Side-chain changes in a minibinder against a bacterial DUF4258 domain-containing protein

The starting design was a helical minibinder of 80 residues, modelled against a DUF4258 domain-containing protein from bacteria. All structures and outcomes described here are computed predictions, and none was tested by experiment.

Target sequence: MEIYFSRHAKRQMKWRKIAEGEVKNTILYPEKIEDSIKGRRNAFKHIGQKWLKVTFVQENDKIIVVTAIDKNK

Starting design: EDRRINRLFNLFIKRYGKKYGKKKILKYRDDIIDEAYSELGEDEKGKGKLSDEQIINIFKNAFLMSVKVERRSKLKKLNQ

Predicted starting complex, target first:
């Protein structure tokens, strides 16, 4: 399983100061997962001072990150 | 962009809050706003500029989809 970041996701993560490793950790070891629109899923995890919500879609063996938000900000 | 998106989200609430319920719109705020950013980011190169009304329509569609997703999730749990 490979995790890809769209250019949009990378831009938002940079602006929101969210590292790719934090997002990957949230997807691989989530505390909570829920369904989202357009076949997406939201994964949640506490990482340090952050409460991350990562939105992704799975296409076969690929996971594509749509967005990531730190809910504590 | 953040100021524009936030302004338009407030306008969405002002325009549709009584119809859809302000609390319900706010429940899905993150998903609604993220959908707008996703649509804006897909135009990175060419510049298709989304108008204010197109963005508000994205908010509306994202809200309606969020309601459907939650309803399906609740029905799935009841049928376990």
């Amino acid at each position: 399983m490979e995790i890809y970041f769209s250019r949009h996701a990378k831009r938002q993560m940079k602006w929101r100061k969210i590292a790719e490793g934090e997002v990957k950790n949230t997807i691989l070891y989530p505390e909570k997962i829920e369904d989202s629109i357009k076949g997406r899923r939201n994964a949640f995890k506490h990482i340090g001072q952050k409460w991350l919500k990562v939105t992704f879609v799975q296409e076969n063996d690929k996971i594509i990150v749509v967005t990531a938000i730190d809910k504590n900000k | 962009e953040d100021r524009r998106i936030n302004r338009l989200f407030n306008l969405f609430i002002k325009r549709y809050g009584k119809k859809y319920g302000k609390k319900k719109i706010l429940k899905y705020r993150d998903d609604i706003i993220d959908e707008a950013y996703s649509e804006l980011g897909e135009d990175e190169k060419g510049k298709g500029k989304l108008s204010d009304e197109q963005i508000i329509n994205i908010f509306k569609n994202a809200f309606l989809m969020s309601v459907k997703v939650e309803r399906r999730s609740k029905l799935k749990k009841l049928n376990q």

The binder sat with its second and third helices against the target's strands and neighbouring residues. On helix 2, Asp30, Asp31, Glu35 and Glu39 formed salt bridges across a basic surface made up of target Lys71, Lys53, Arg40 and Lys38. Binder Asp34 met target Thr67, Tyr37 rested on target Gln12, and Glu44, in the following loop, paired with target Arg7. From helix 3, Met65 and Val69 covered the target stretch from Asp35 to Lys38. Each candidate was made from the running best and compared with it.

Candidate 1. D31L replaced a helix 2 aspartate that formed a salt bridge with target Lys53 while lying near the like-charged target Glu34. In silico, the change lowered affinity for the target, and the starting design remained the running best. The variant could not be placed reliably, so there were no new contacts to read. Losing the attraction to Lys53 may have cost more than was gained by relieving the repulsion from Glu34.

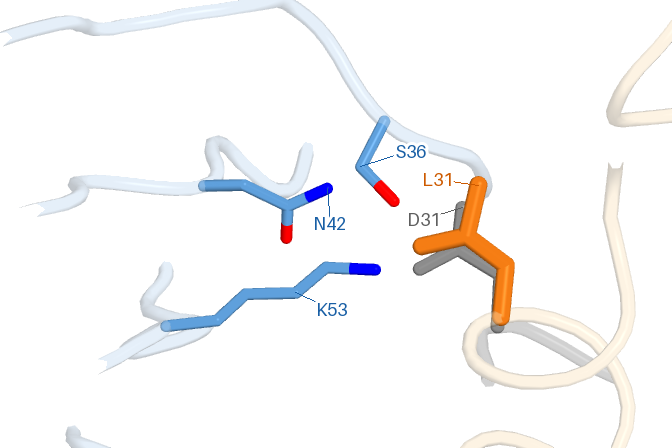
D31L laid onto the earlier design's pose, with the old side chain in gray, the new one in orange and target Ser36, Asn42 and Lys53 in blue. Here and below, any dashes link polar atoms that lie close in one sampled model; only those that persist from model to model count as bonds in the text.

Candidate 2. D34L changed the helix 2 aspartate that lay against target Thr67 and hydrogen-bonded to it. In this variant, the predicted interaction with the target was greatly strengthened, and it became the running best. Leu34 nestled against target Arg40, Thr55, Val66 and Thr67. The methyl and methylene groups of these strand residues probably made a better seat for a nonpolar side chain than for a carboxylate, which is costly to strip of water.

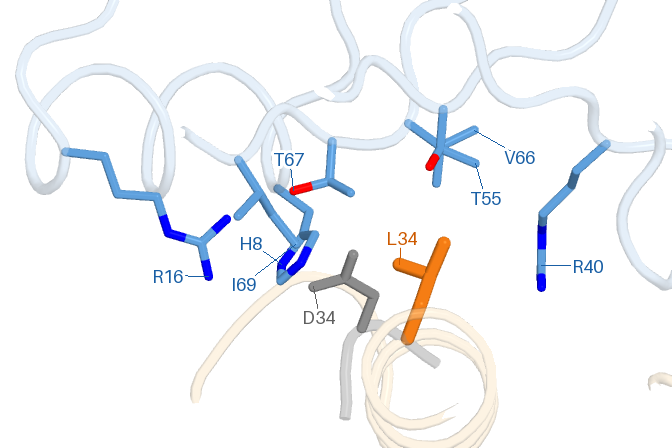
D34L among target His8, Arg16, Arg40, Thr55, Val66, Thr67 and Ile69.

Candidate 3. D43S altered a residue at the end of helix 2 that made no lasting contact with the target. The predicted effect was stronger binding, and the change was carried forward alongside D34L. Ser43 did not engage the target either, so the contacts did not explain the gain. An influence on the helix end or on the binder's own charge balance was possible.

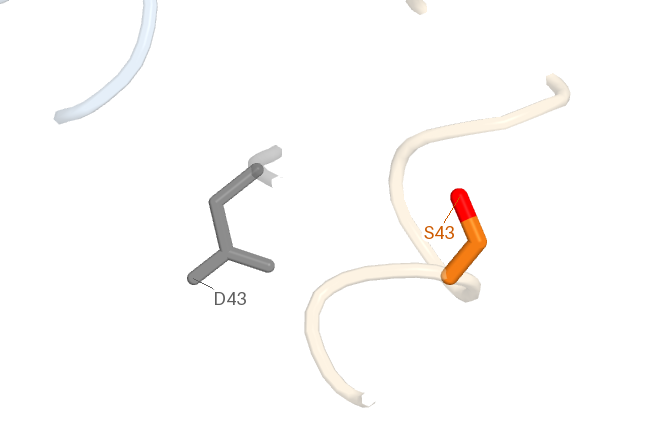
D43S, with the old binder laid onto the new pose and no target residue near enough to draw.

Candidate 4. M65P put proline into helix 3, in place of a methionine that lay across target Ile37 and Lys38. It left the modelled hold on the target far looser than that of the running best and was dropped. Pro65 had no stable partner on the target, and the binder shifted. Binder Tyr28 moved onto target Ser36 and Ile37, and binder Asp31 onto Ile37, while binder Asp30 lost target Lys53 and Ile69, and Leu34 lost target Arg40. Proline probably disturbed the helix as well as removing the methionine's packing.

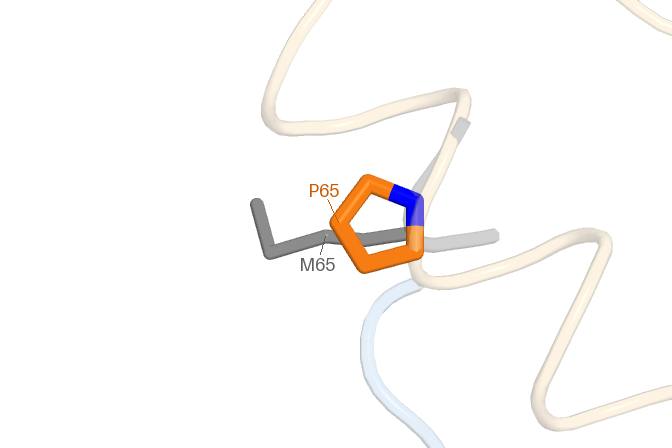
M65P, with the old binder laid onto the new pose and no target residue within drawing range.

Candidate 5. D31E lengthened the binder aspartate that, in the running best, hydrogen-bonded to target Ser36 and Asn42 and still lay near target Glu34. In the model, this rendered the binder about as sticky toward the target as before, and Asp31 stayed. Glu31 remained near Glu34, kept the bond to Asn42 and formed a salt bridge with target Lys53. Elsewhere, binder Ser73 lost its hydrogen bond to target Asp35. With the negative charge retained, the gains and losses seemed to balance.

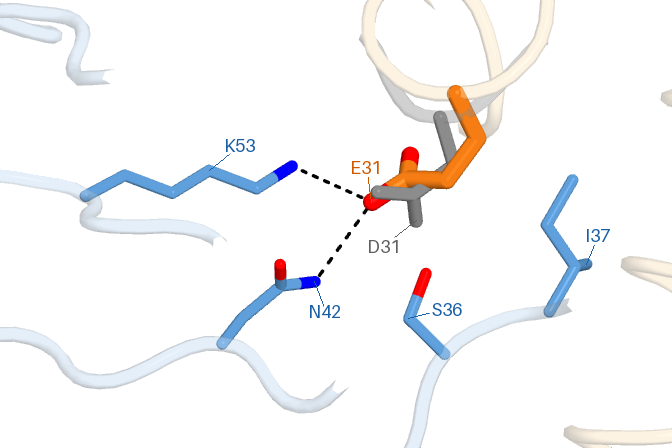
D31E beside target Ser36, Ile37, Asn42 and Lys53.

Candidate 6. L34D restored the starting aspartate where the binder's leucine rested on target Arg40, Thr55, Val66 and Thr67. Computed affinity fell sharply, and Leu34 was retained. Asp34 touched Thr67 and found a salt bridge with target Arg16, but the rest of the leucine's packing disappeared, as did the hydrogen bond from binder Asp31 to target Ser36. The new ion pair apparently could not make up for uncovering the nonpolar patch.

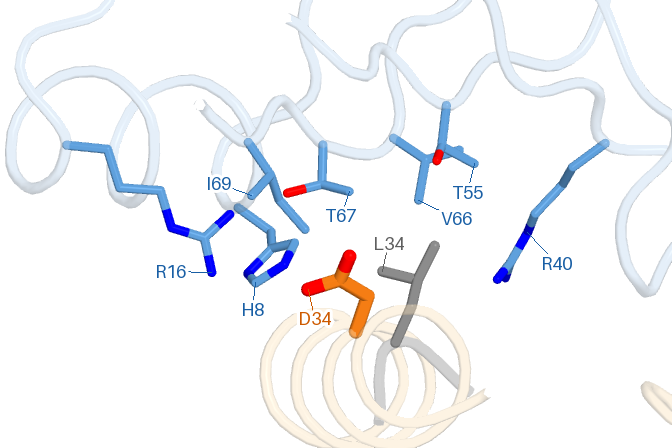
L34D among target His8, Arg16, Arg40, Thr55, Val66, Thr67 and Ile69.

Candidate 7. D31Q exchanged the binder aspartate bonded to target Ser36 and Asn42 for a longer, neutral amide. In the D31Q variant, the modelled interaction was greatly weakened, and the running best stood. No dependable binding pose emerged. Since glutamate, of almost the same shape, had been tolerated, the missing negative charge was a likelier cause than the added length.

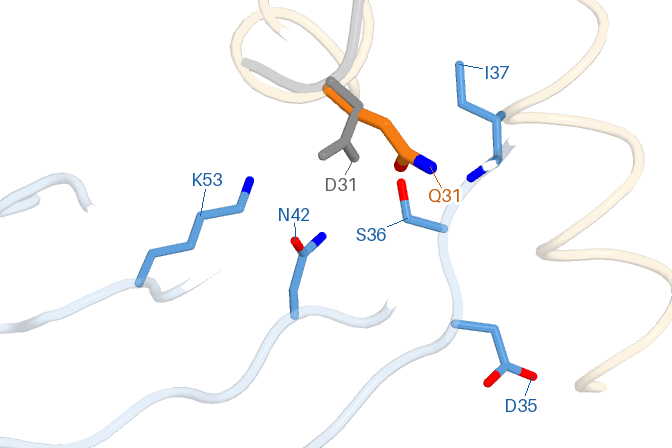
D31Q laid onto the earlier design's pose, with target Asp35, Ser36, Ile37, Asn42 and Lys53.

Candidate 8. M65R replaced the helix 3 methionine covering target Ile37 and Lys38. The expected effect was much weaker binding, and the change was not kept. The arrangement of the complex became uncertain. Arginine would have brought a positive charge up to a hydrophobic isoleucine and a like-charged lysine, a plausible mismatch with both. Because arginine generally suits helices, the result suggested that the nature of this side chain mattered as well as the backbone.

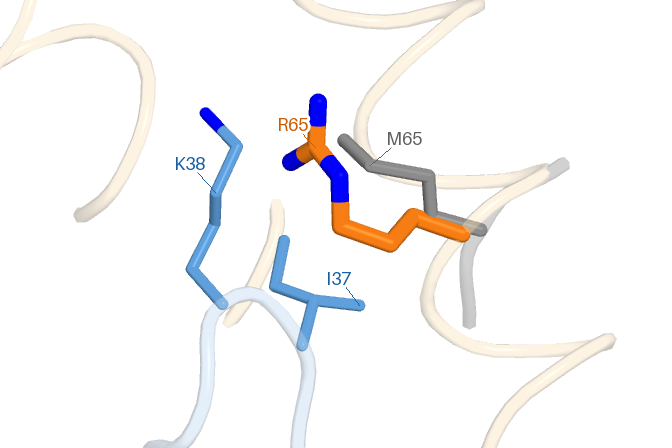
M65R laid onto the earlier design's pose, with target Ile37 and Lys38.

Candidate 9. E39Q neutralised a helix 2 glutamate that had paired with target Lys38 at the start but only grazed it in the running best. It left the predicted hold on the target tighter, and joined D34L and D43S in the new running best. Gln39 made similarly marginal contact with Lys38, so the interface offered no direct explanation. Removing a little-used charge from an acidic helix may have eased repulsion within the binder.

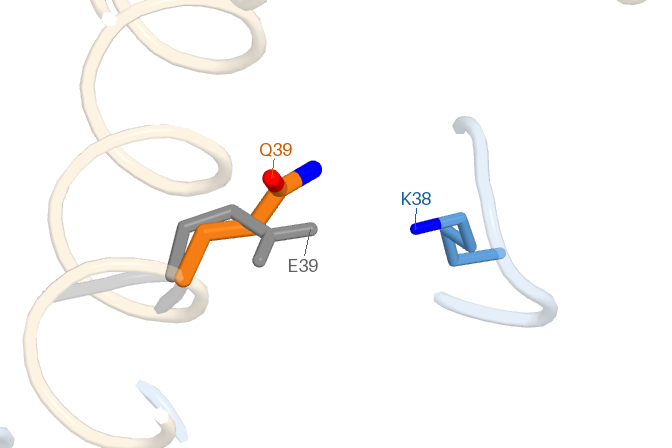
E39Q beside target Lys38.

Candidate 10. S73E changed the helix 3 serine that hydrogen-bonded to target Asp35. By prediction, this rendered the binder far less sticky toward the target, and Ser73 stayed. The model gave no trustworthy placement for the variant. A longer side chain, carrying a negative charge in place of a hydrogen-bond donor, would probably have been repelled by Asp35.

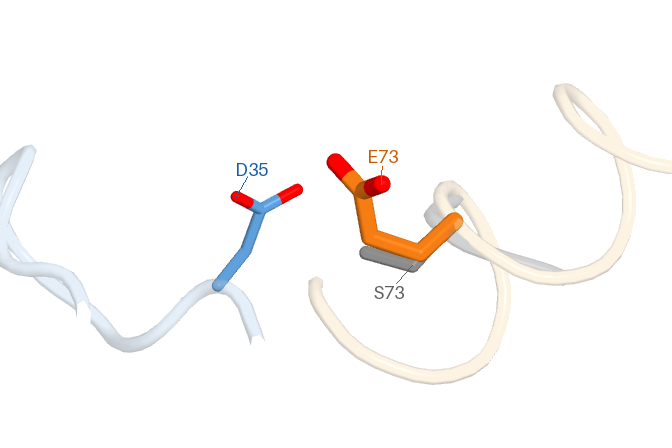
S73E laid onto the earlier design's pose, with target Asp35.

Candidate 11. I13A trimmed a helix 1 isoleucine that had no persistent contact with the target. In silico, affinity was essentially unaltered, and the change was not carried forward. Ala13 likewise stayed clear of the target. The bulk of this side chain appeared to matter little to the modelled interface.

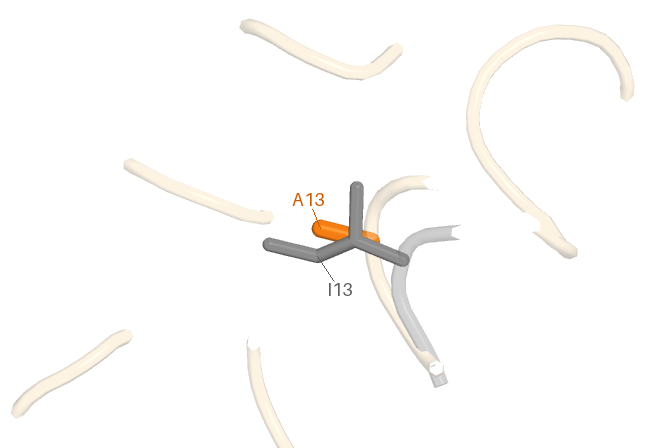
I13A, with no target residue close enough to be shown.

Candidate 12. D2N removed the charge from an aspartate at the beginning of helix 1 that only brushed target Arg11 and Trp15. In this variant, the computed interaction was greatly weakened, so Asp2 was kept. No pose could be assigned with confidence, and such light contacts did not account for so large a loss. Longer-range attraction to Arg11, or the stabilising effect of an acid near a helix N-terminus, may have been involved.

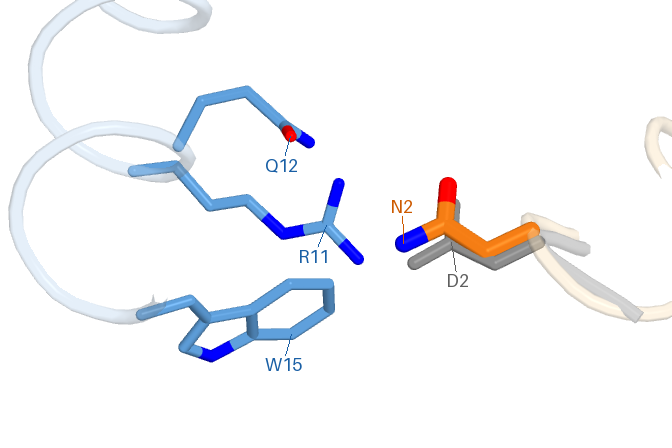
D2N laid onto the earlier design's pose, with target Arg11, Gln12 and Trp15.

Candidate 13. S38V placed a branched, nonpolar side chain on helix 2, where serine had been in glancing contact with target Arg40. Binding was predicted to get neither clearly stronger nor weaker, and the running best was unchanged. Val38 just reached Arg40 and target Val66. It probably sat too far toward the rim of the nonpolar patch to bury much surface.

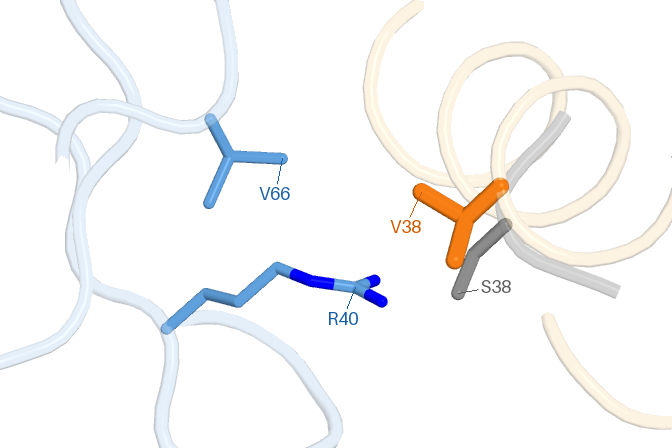
S38V beside target Arg40 and Val66.

Candidate 14. S73K substituted lysine for the binder serine bonded to target Asp35. It left the modelled hold looser than that of the running best and was set aside. Despite its complementary charge, Lys73 formed no lasting contact with the target. Together with S73E, this suggested that a short side chain fitted here better than a long one of either charge. The hydrogen bond may not have been the whole reason, since D31E had lost it at no net cost.

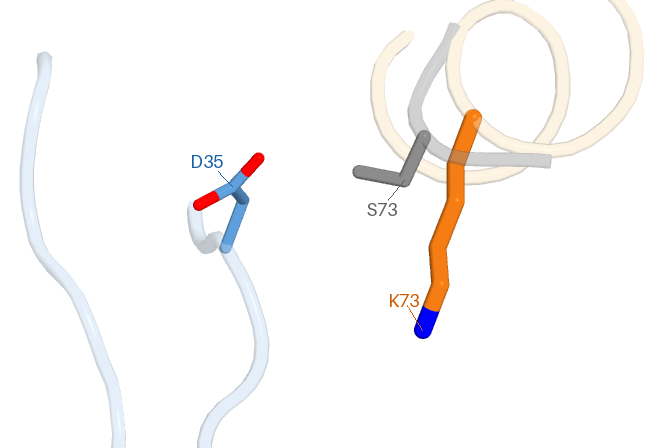
S73K beside target Asp35.

Candidate 15. L34D was made in the running best that now carried Gln39, where the binder's leucine lay against target Thr55, Val66 and Thr67. In the model, it rendered the binder much less sticky toward the target, and Leu34 stayed. Asp34 held on to Thr67 alone. The agreement with candidates 2 and 6 supported the inference that this site favored nonpolar packing.

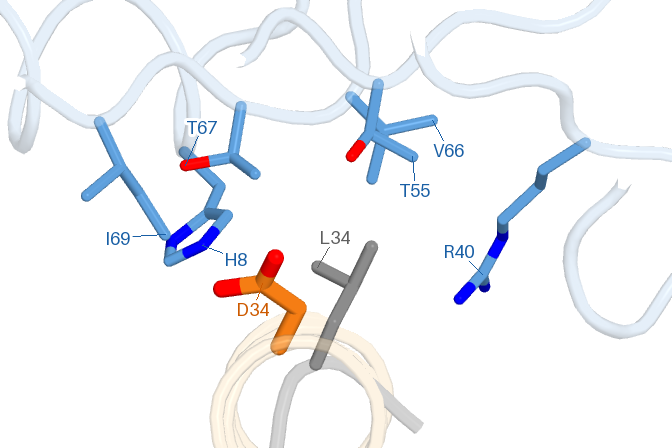
L34D among target His8, Arg40, Thr55, Val66, Thr67 and Ile69.

Candidate 16. D31F put an aromatic ring in place of the binder carboxylate that bonded to target Ser36 and Asn42. Predicted affinity dropped steeply, and the change was discarded. The variant had no well-defined position on the target. Phenylalanine, like leucine, offered neither a charge nor a hydrogen-bonding group, and its bulk may also have crowded this polar site.

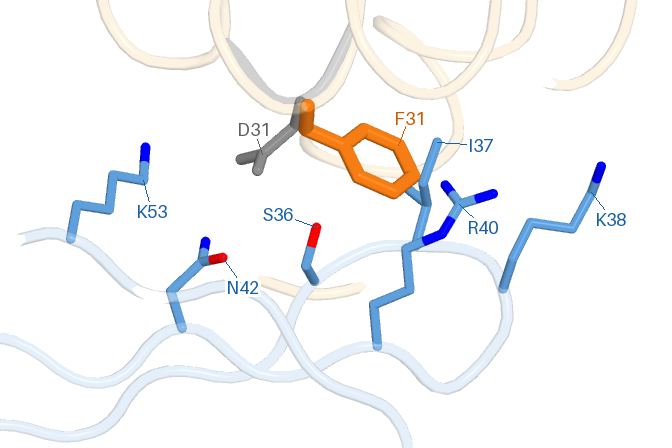
D31F laid onto the earlier design's pose, with target Ser36, Ile37, Lys38, Arg40, Asn42 and Lys53.

Candidate 17. S66Y enlarged a helix 3 serine that lay just within reach of target Ile37. In the S66Y variant, the predicted interaction was much weakened, and Ser66 was retained. With no reliable pose, the cause could only be inferred. Binder Met65 and Val69 already lay against Ile37, and there may have been no room for a tyrosine ring beside them.

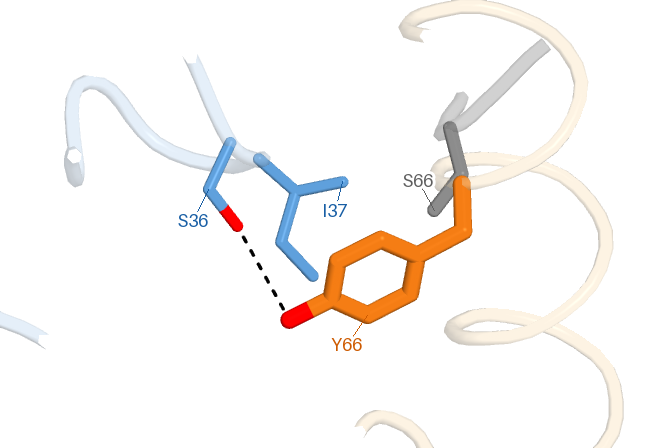
S66Y beside target Ser36 and Ile37.

Candidate 18. D31N swapped the binder aspartate bonded to target Ser36 and Asn42 for an amide of nearly the same size. The expected effect was far weaker binding, and the running best stood. Asn31 kept the hydrogen bond to Ser36 but lost that to Asn42, and binder Ser73 no longer bonded to target Asp35. Every neutral replacement at position 31 had fared worse while glutamate had held level, which pointed to a need for negative charge, perhaps because target Lys53 was nearby.

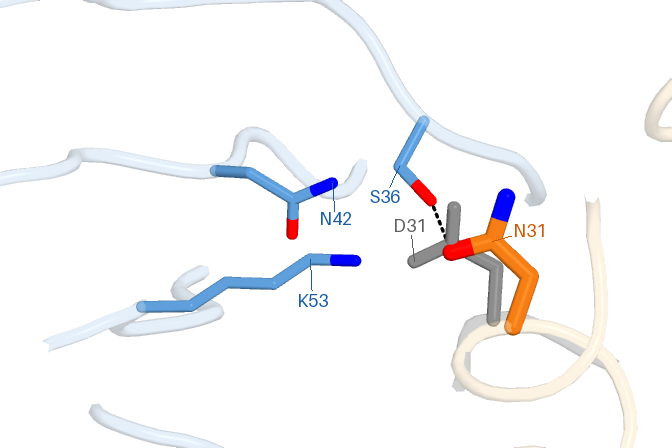
D31N beside target Ser36, Asn42 and Lys53.

The best design overall was candidate 9, which carried D34L/E39Q/D43S. It was predicted to bind far better than the starting design, and its interface was modelled with confidence.

Final design: EDRRINRLFNLFIKRYGKKYGKKKILKYRDDIILEAYSQLGESEKGKGKLSDEQIINIFKNAFLMSVKVERRSKLKKLNQ

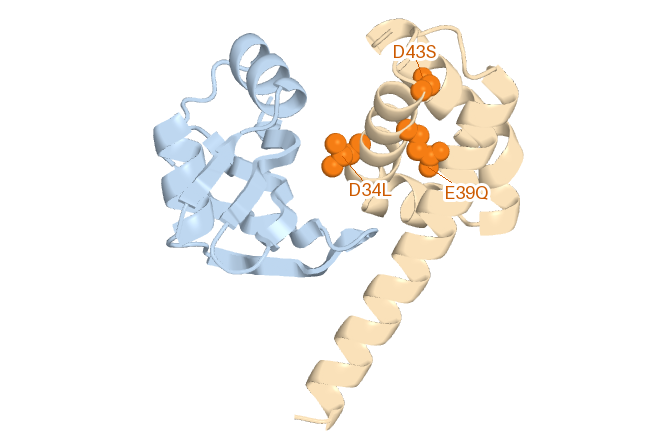
The whole final complex, with the target in pale blue, the binder in pale orange and the side chains of D34L/E39Q/D43S as orange spheres.

For this target, the predictions favored a nonpolar anchor on helix 2 with acids alongside it. Binder Leu34, which brought the largest predicted gain, covered target Thr55, Val66 and Thr67. Binder Asp30 paired with target Lys53 and Lys71, Glu35 paired with target Lys38 and Arg40, and Tyr37 rested on target His8, although these binder positions were never varied. Position 31 called for a carboxylate, either aspartate or glutamate, despite the nearby target Glu34. On helix 3, the favored design laid hydrophobic Met65 and the unvaried Val69 over target Ile37, with small serines at position 66 and, facing target Asp35, at position 73.

The predictions argued against aspartate at binder position 34, neutral residues at 31, proline or arginine at 65, a bulky ring at 66 and long charged side chains at 73. Away from the main contacts, the binder's acids followed no single rule: the models preferred neutral Gln39 and Ser43 but strongly favored keeping Asp2, so a lack of close contact did not by itself make a charge safe to remove.